Designing a minibinder against a CheW-like protein

The target is a CheW-like domain-containing protein from Sphingomonadales: MNQLVTMTLDGRELCVGVDTVQDVVRLETVTPVPQAPDWIAGVMNLRGHIVTAVDLRARLGLPAGGDGSGRMCVVVDFDGDAYGLIVDKVSEVIAITDDQRDGDPATLPAAWRAISRGVIRLDDALLLEIDPAHIVSLPQSRAA

The starting binder has 64 residues: SRNSFTVIFHDKSEEELKRIVDDFVRKLRENGIDAIVEYSYDPVEEIYYATLLLGPNYEYMLRQ

The two are predicted to dock like this:
């Protein structure tokens, strides 16, 4: 039950529960949606499934990551809808025990805290576990 | 449904709204996504709305 997909975004190591992940794909064609918030990259068709692509850099106010080539998309399910979280790289699946879970560090910036489920302590690293529900929740956006 | 997604557009100009919707639907079809479009009008706010249901290739289903 405690298996996580690990990934990176703007140099930070992140993870998400494997049980929420439907697919991991290389980011390709995304159809922009007019009038959508800037953190919605658009919609895409993954083998007959409509997936909403979420630009996590924009959602978190991060700088653009080079030319955007080579980015990955982690498809997660939330409330029956599929969201593709655009990240820089996806690394591996790891297994953890519950005693490796901890709360957010006091120094975690507010934007990251807003999407956090806490941290995972590894021997040489801390991974931020992200919560898809908080990424797509309305009140966190400052878009006009 | 897990294979569908609702998008809502609006504009004060019916003509501009239809242009936005037509262009978006065309781009969706180029990427294998169909849309069912319903227009409505709010007379209090004087705003036109387009509600789109995105989903599987409806043209294939209609040809059956």
């Amino acid at each position: 039950m405690n298996q996580l997909v690990t990934m990176t975004l703007d140099g930070r190591e992140l993870c998400v529960g494997v049980d929420t992940v439907q697919d991991v794909v290389r980011l390709e064609t995304v159809t922009p949606v007019p009038q959508a918030p800037d953190w919605i990259a658009g919609v895409m068709n993954l083998r007959g499934h409509i997936v909403t692509a979420v630009d996590l850099r924009a959602r978190l106010g991060l700088p653009a990551g080079g030319d955007g080539s080579g980015r990955m998309c982690v498809v997660v399910d939330f409330d029956g809808d599929a969201y593709g979280l655009i990240v820089d790289k996806v690394s591996e699946v790891i297994a953890i025990t519950d005693d490796q879970r901890d709360g957010d560090p006091a120094t975690l910036p507010a934007a990251w805290r807003a999407i956090s489920r806490g941290v995972i302590r590894l021997d040489d690293a801390l991974l931020l576990e992200i919560d898809p529900a908080h990424i797509v929740s309305l009140p966190q956006s400052r878009a006009a | 449904s897990r294979n569908s997604f609702t998008v809502i557009f609006h504009d004060k100009s019916e003509e501009e709204l239809k242009r936005i919707v037509d262009d978006f639907v065309r781009k969706l079809r180029e990427n294998g996504i169909d849309a069912i479009v319903e227009y409505s009008y709010d007379p209090v706010e004087e705003i036109y709305y387009a509600t789109l249901l995105l989903g599987p290739n409806y043209e294939y289903m209609l040809r059956q």

The target site includes a loop bearing Thr31, Val33, Pro34 and Gln35, a largely hydrophobic strand surface around Val43 and Ile50, and an acidic stretch from Asp77 to Asp81. All structures and outcomes here are computed, not measured.

Each candidate is made from, and compared with, the parent sequence, meaning the best design so far. Residues belong to the binder unless marked as the target's.

Problem. Is Ile33Glu predicted to be affinity-enhancing, affinity-reducing or neutral?

Solution. Affinity-reducing, by prediction. Ile33, in the second strand, rests against target Val43, Met44, Asn45 and Ile50, whereas the candidate cannot be placed reliably. Burying a charge on this mostly nonpolar patch is probably costly.

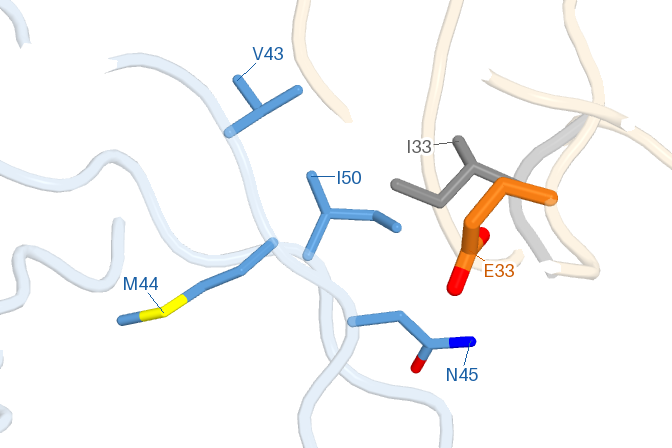
Ile33Glu is overlaid on the parent pose near target Val43, Met44, Asn45 and Ile50, with the old side chain gray, the new orange and target residues blue. Throughout, dashed lines are the polar contacts of just the one model drawn; the text goes by what most predictions agree on, which may be fewer bonds.

Problem. What effect do Arg2Lys, Phe5Ala and Leu28His together have on affinity?

Solution. Predicted affinity decreases, and the pose becomes uncertain. In the parent, Arg2 grazes the target, Phe5 meets target Val43, and Leu28 meets target Thr31. Lost hydrophobic packing may matter, but no single replacement can be blamed.

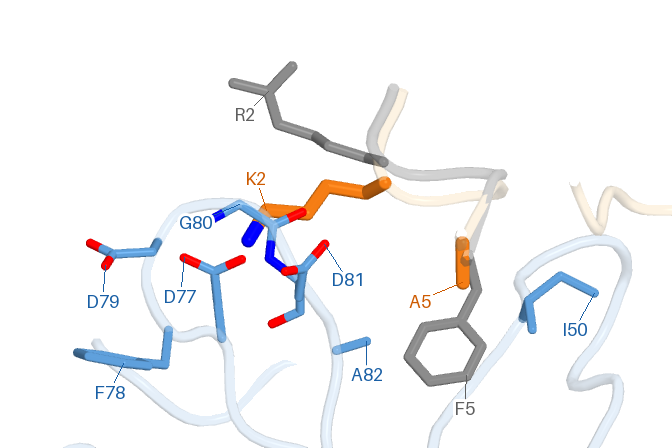
Arg2Lys and Phe5Ala are overlaid on the parent pose near target Ile50 and Asp77 through Ala82.

Problem. How does Phe24Trp alter the interaction?

Solution. The modelled interaction is diminished. Phe24, in the first helix, lies against target Thr31, Val33 and Pro34. Tryptophan yields no dependable pose, perhaps because its larger ring crowds this loop.

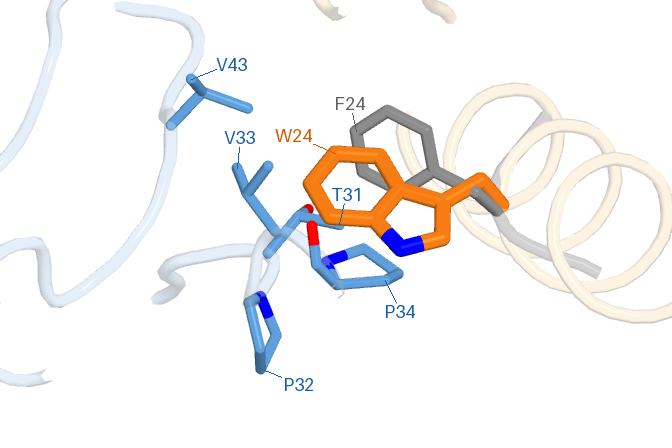
Phe24Trp is overlaid on the parent pose beside target Thr31, Val33 and Pro34.

Problem. Is Asn31Tyr better, worse or the same for binding?

Solution. Worse, as computed. Asn31, in the first helix, hydrogen-bonds to target Thr31. Bulky tyrosine probably cannot reproduce that geometry, though the candidate's placement is too uncertain to tell.

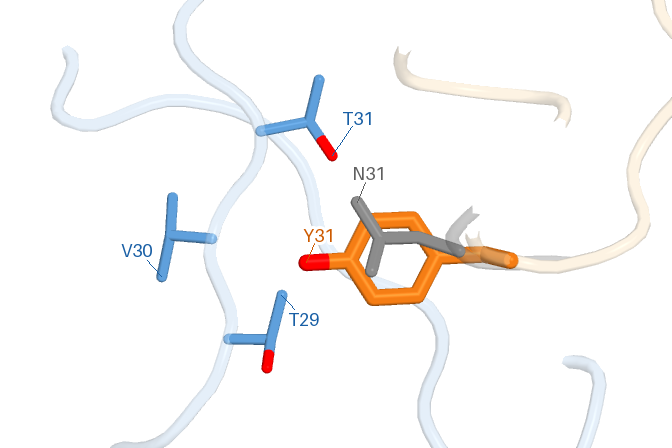
Asn31Tyr is overlaid on the parent pose beside target Thr29, Val30 and Thr31.

Problem. How does Gly55Arg bind compared with the parent sequence?

Solution. It is predicted to bind far more tightly and becomes the parent. Both residues at this third-strand position only brush target Ile50, but neighboring Pro56 now settles against that isoleucine. Replacing flexible glycine may steady the backbone; arginine's own contacts do not explain the gain.

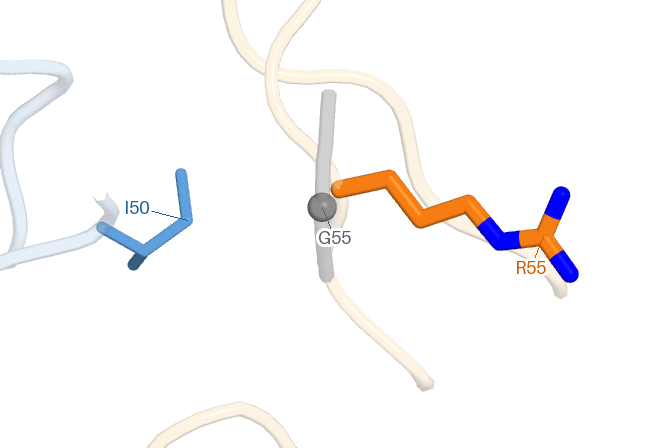
Gly55Arg is shown beside target Ile50.

Problem. Does Phe5Leu classify as affinity-enhancing, affinity-reducing or neutral?

Solution. Affinity-enhancing in the prediction, so it is carried forward. In the current parent, Phe5 of the first strand contacts target Ile50, and leucine keeps that contact. The smaller, branched hydrophobe may simply fit better.

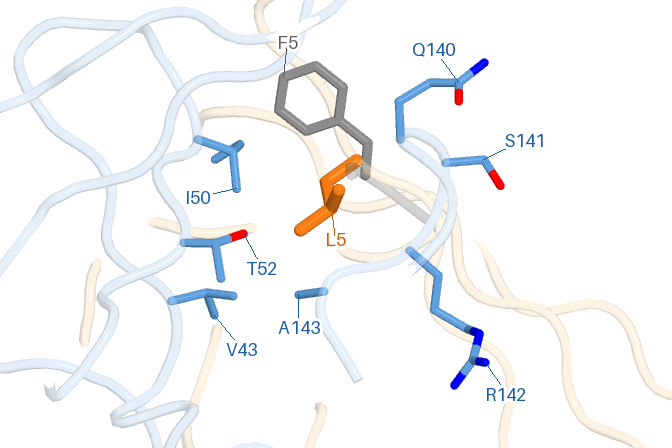
Phe5Leu is shown with target Val43, Ile50 and Thr52.

Problem. What happens to affinity with Arg2Gln, Leu5Glu and Leu54Glu?

Solution. Computed affinity decreases sharply, and no trustworthy pose emerges. Arg2 makes only glancing contact in the parent, while Leu5 and Leu54 cover target Ile50 and Val43, respectively. Charges facing these hydrophobes are a plausible cause, though the effects are not separated.

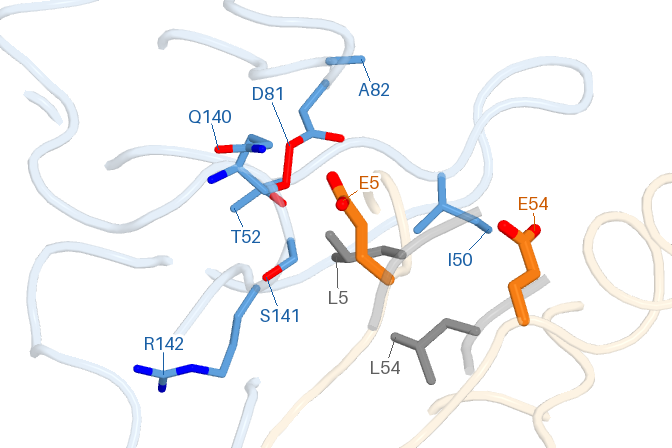
Leu5Glu and Leu54Glu are overlaid on the parent pose near target Ile50, Thr52 and Asp81.

Problem. How does Thr6Ile change the interaction?

Solution. It leaves the predicted strength essentially unaltered, and the parent stays. Neither side chain at this first-strand position holds a lasting target contact. Met61 gains one with target Asn45, without evident benefit.

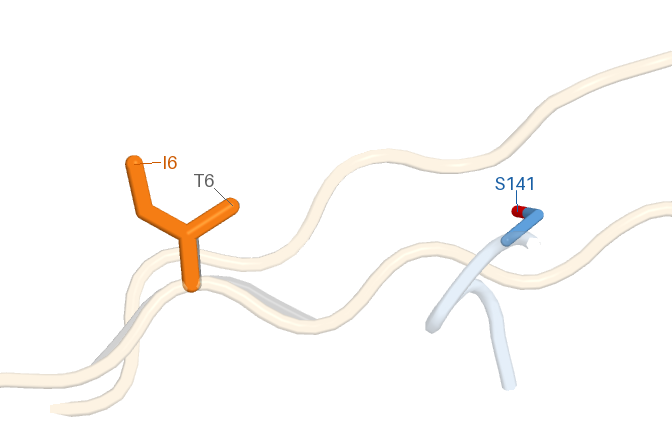
Thr6Ile is shown with target Ser141.

Problem. Is Leu28Phe better, worse or the same as the parent sequence?

Solution. Far worse for predicted binding. Leu28, in the first helix, leans on target Thr31, while the candidate has no reliable pose. The space may suit an aliphatic side chain better than a rigid ring, consistent with the earlier candidate carrying histidine here.

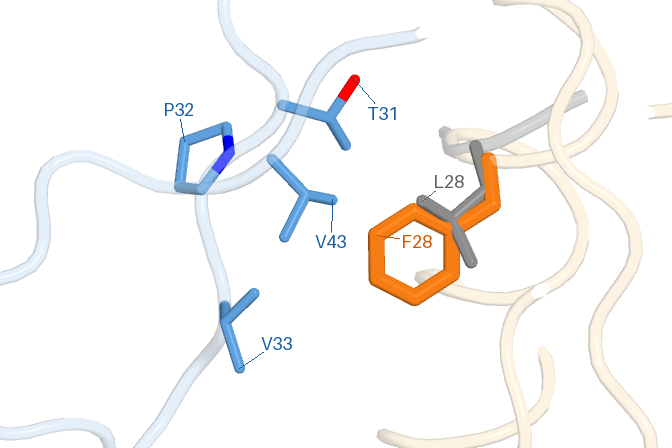
Leu28Phe is shown with target Thr31, Pro32, Val33 and Val43.

Problem. How does a candidate with Asn3Met, Thr6Leu and Phe9Leu bind relative to its parent?

Solution. It is expected to bind more tightly, and all three replacements are carried forward. Loop residue 3 trades target His49 for Gly48 and forms a backbone-to-backbone hydrogen bond with target Ile50. Residue 6 still lacks a steady contact, and Leu9 keeps target Pro34 and Gln35 but loses Val33. Arg2 gains packing against target Gly80 and a hydrogen bond to the backbone of target Asp79. A better-seated amino terminus may explain the joint gain.

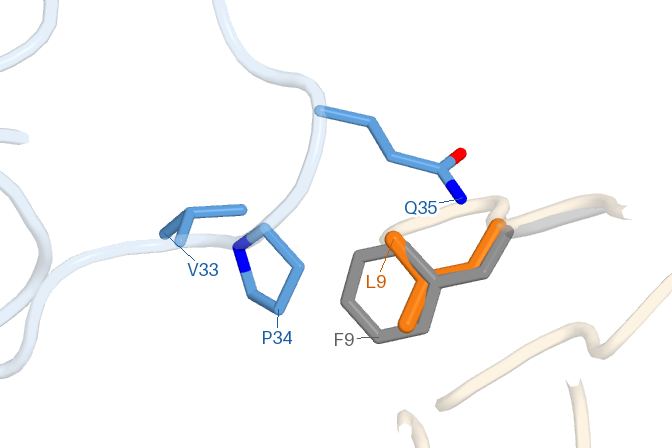
Phe9Leu is shown with target Val33, Pro34 and Gln35.

Problem. Is Ile20Met affinity-enhancing, affinity-reducing or neutral?

Solution. About neutral by computation, so it is not kept. Methionine preserves this first-helix position's contact with target Pro34 and also reaches Gln35, which apparently adds little.

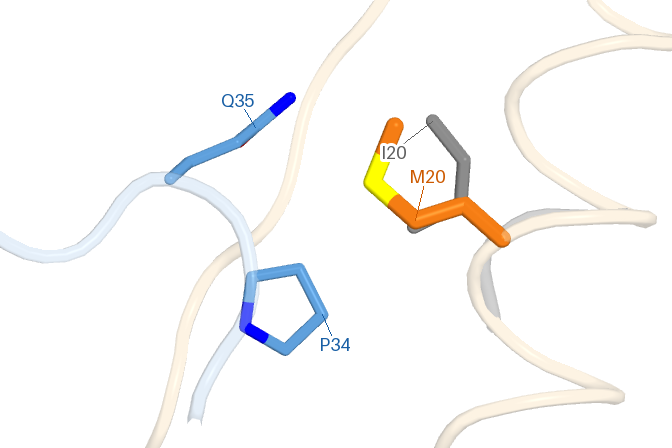
Ile20Met is shown with target Pro34 and Gln35.

Problem. How do Ile33Leu, Leu54Phe and Met61Glu affect affinity?

Solution. Predicted affinity falls greatly. Leu33 adds target Asn45 to its contacts, Phe54 adds target Ile50, and residue 61 exchanges packing at target Gly48 for a hydrogen bond to target Asn45. However, Arg2 loses target Gly80 and Met3 loses target Gly48. Reshaping the central patch may unseat the amino terminus.

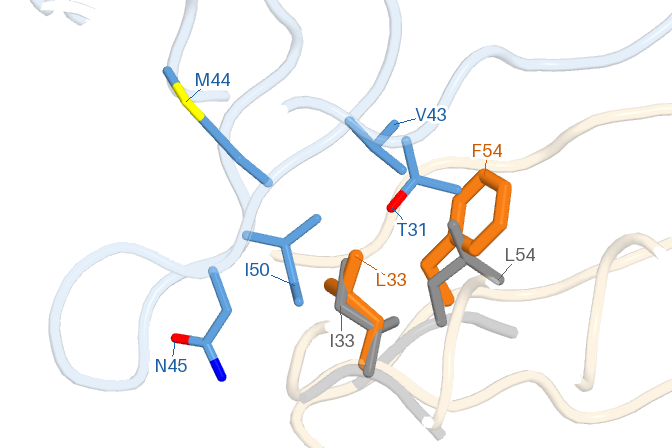
Ile33Leu and Leu54Phe are shown with target Val43, Met44, Asn45 and Ile50.

Problem. How does Met61Glu alone alter the interaction?

Solution. Its modelled strength is about unchanged, and the parent stays. This second-helix position loses its contact with target Gly48, which therefore seems dispensable. The preceding loss probably involves Ile33Leu, Leu54Phe or both.

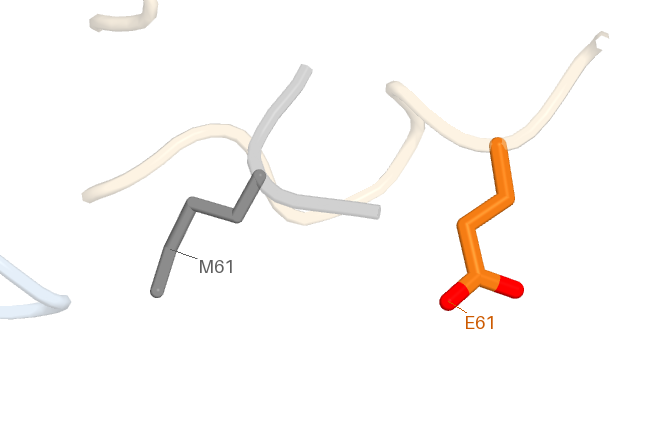
Met61Glu is shown with the parent binder laid onto the candidate's pose.

Problem. Is binding better, worse or the same with Ser1Phe, Gly32Ala and Leu54Phe?

Solution. Far worse, in prediction. Residue 1 loses its hydrogen bonds to target Gln22 and Asp77, while Ala32 retains the backbone bond to target Asn45. Phe54 again reaches target Ile50, and Arg2 and Met3 again lose contacts. The repetition casts suspicion on Leu54Phe without isolating it.

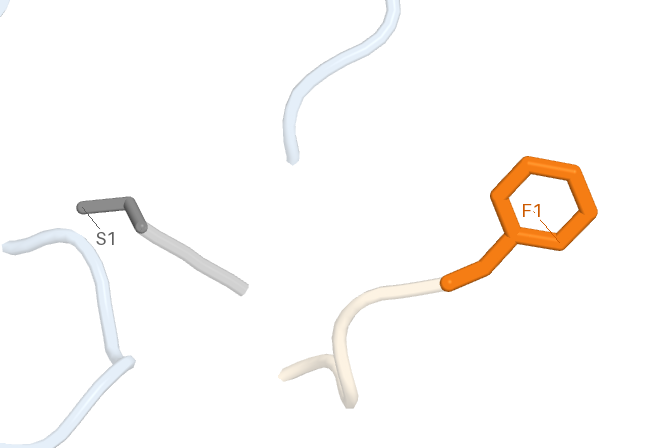
Ser1Phe is shown with the parent binder laid onto the candidate's pose.

Problem. How tightly does Ser1Ile bind compared with the parent sequence?

Solution. It is predicted to bind much as the parent does and is not kept. Serine's hydrogen bonds give way to packing against target Gln22, His49, Asp77 and Ala82, which may compensate.

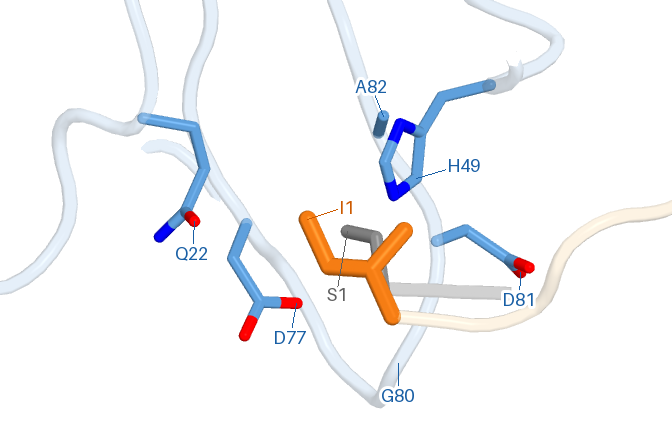
Ser1Ile is shown with target Gln22, His49, Asp77 and Ala82.

Problem. Is the combination of Ser1Thr, Arg2Leu and Leu9Ala affinity-enhancing, affinity-reducing or neutral?

Solution. Strongly affinity-reducing, as modelled. Thr1 bonds to the backbone of target Gly48 instead of Gln22 and Asp77. Leu2 lacks arginine's salt bridge to target Asp81 and its hydrogen bonds to target Asp79 and Gly80. Ala9 only skims target Gln35, and Met3, Leu5 and His10 also lose contacts. Lost charge pairing and lost packing may both contribute.

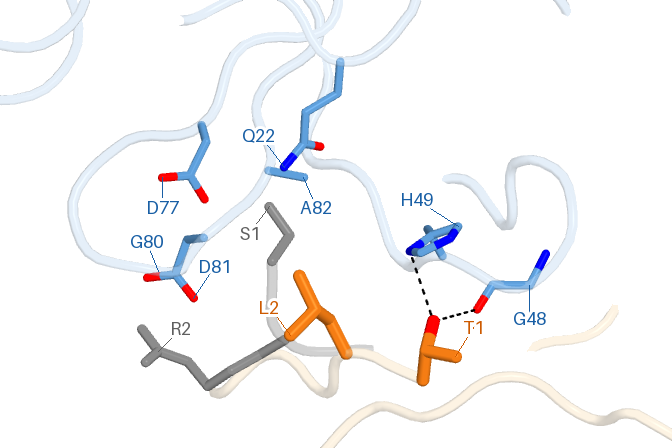
Arg2Leu and Ser1Thr are shown with target Gln22, Gly48, Asp77, Gly80 and Asp81.

Problem. What effect does Pro56Ala have on affinity?

Solution. No discernible effect is predicted, so proline stays. Alanine keeps target Gly48 but loses Ile50. Arg2 gives up its salt bridge and gains contacts with target His49 and Ile50, while Ser1 gains a backbone hydrogen bond with target Asp81. These exchanges may balance out.

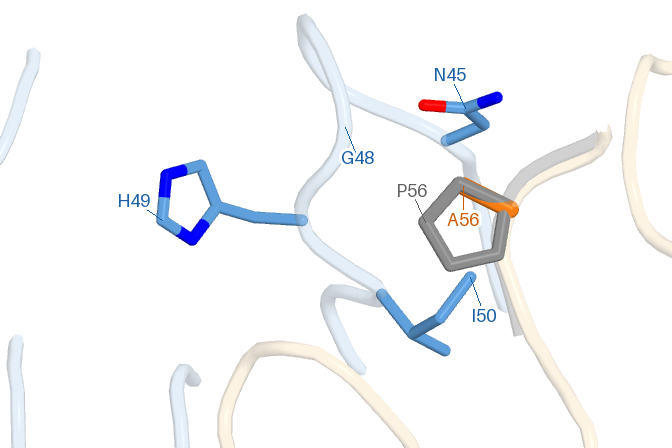
Pro56Ala is shown with target Asn45, Gly48, His49 and Ile50.

Problem. How do Arg2Ser, His10Pro and Val44Phe alter the interaction?

Solution. The computed interaction is diminished. Ser2 loses hold of the target's acidic stretch, and Pro10 loses the backbone hydrogen bond to target Gln35, perhaps because proline constrains the strand and lacks an amide hydrogen. Loop residue 44 has no stable target contact either way, making the other two replacements likelier causes.

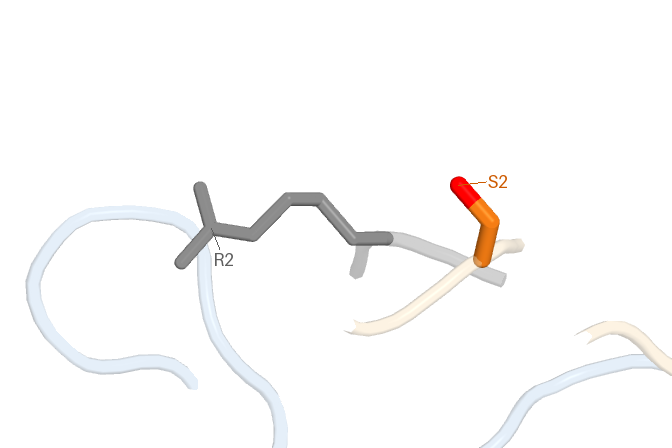
Arg2Ser is shown with the parent binder laid onto the candidate's pose.

The best design carries Asn3Met, Phe5Leu, Thr6Leu, Phe9Leu and Gly55Arg. It has a confidently modelled interface and is predicted to bind far better than the start.

Its sequence is: SRMSLLVILHDKSEEELKRIVDDFVRKLRENGIDAIVEYSYDPVEEIYYATLLLRPNYEYMLRQ

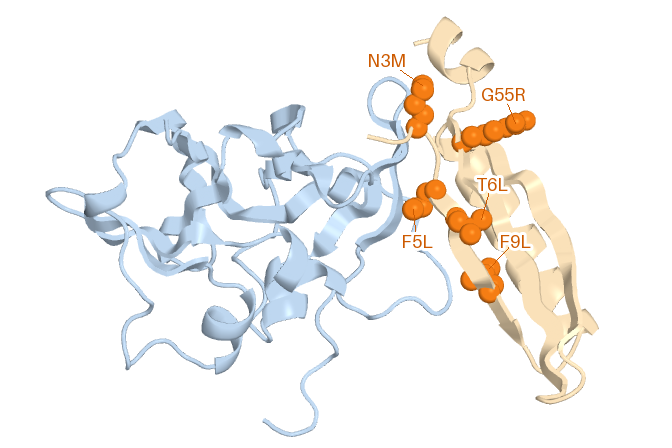
The final complex shows the target in pale blue, the binder in pale orange and side chains differing from the start as orange spheres.

For this target, the predictions favor medium-sized aliphatic side chains, Leu5, Ile33 and Leu54, over target Val43 and Ile50. Along the target loop from Thr31 to Gln35, they favor Phe24, Leu28, a substantial hydrophobe at position 9 and isoleucine or methionine at 20. Hydrogen bonds from Asn31 and backbone bonds at His10 and Gly32 complement this packing.

They also favor arginine over glycine at 55, Met3 paired with the backbone of target Ile50, and Arg2 facing the acidic stretch, although its salt bridge appears replaceable by other contacts. Positions 1, 6, 56 and 61 tolerate some change. The predictions disfavor negative charge on the hydrophobic patch and bulkier aromatic side chains at 24, 28, 31 and possibly 54.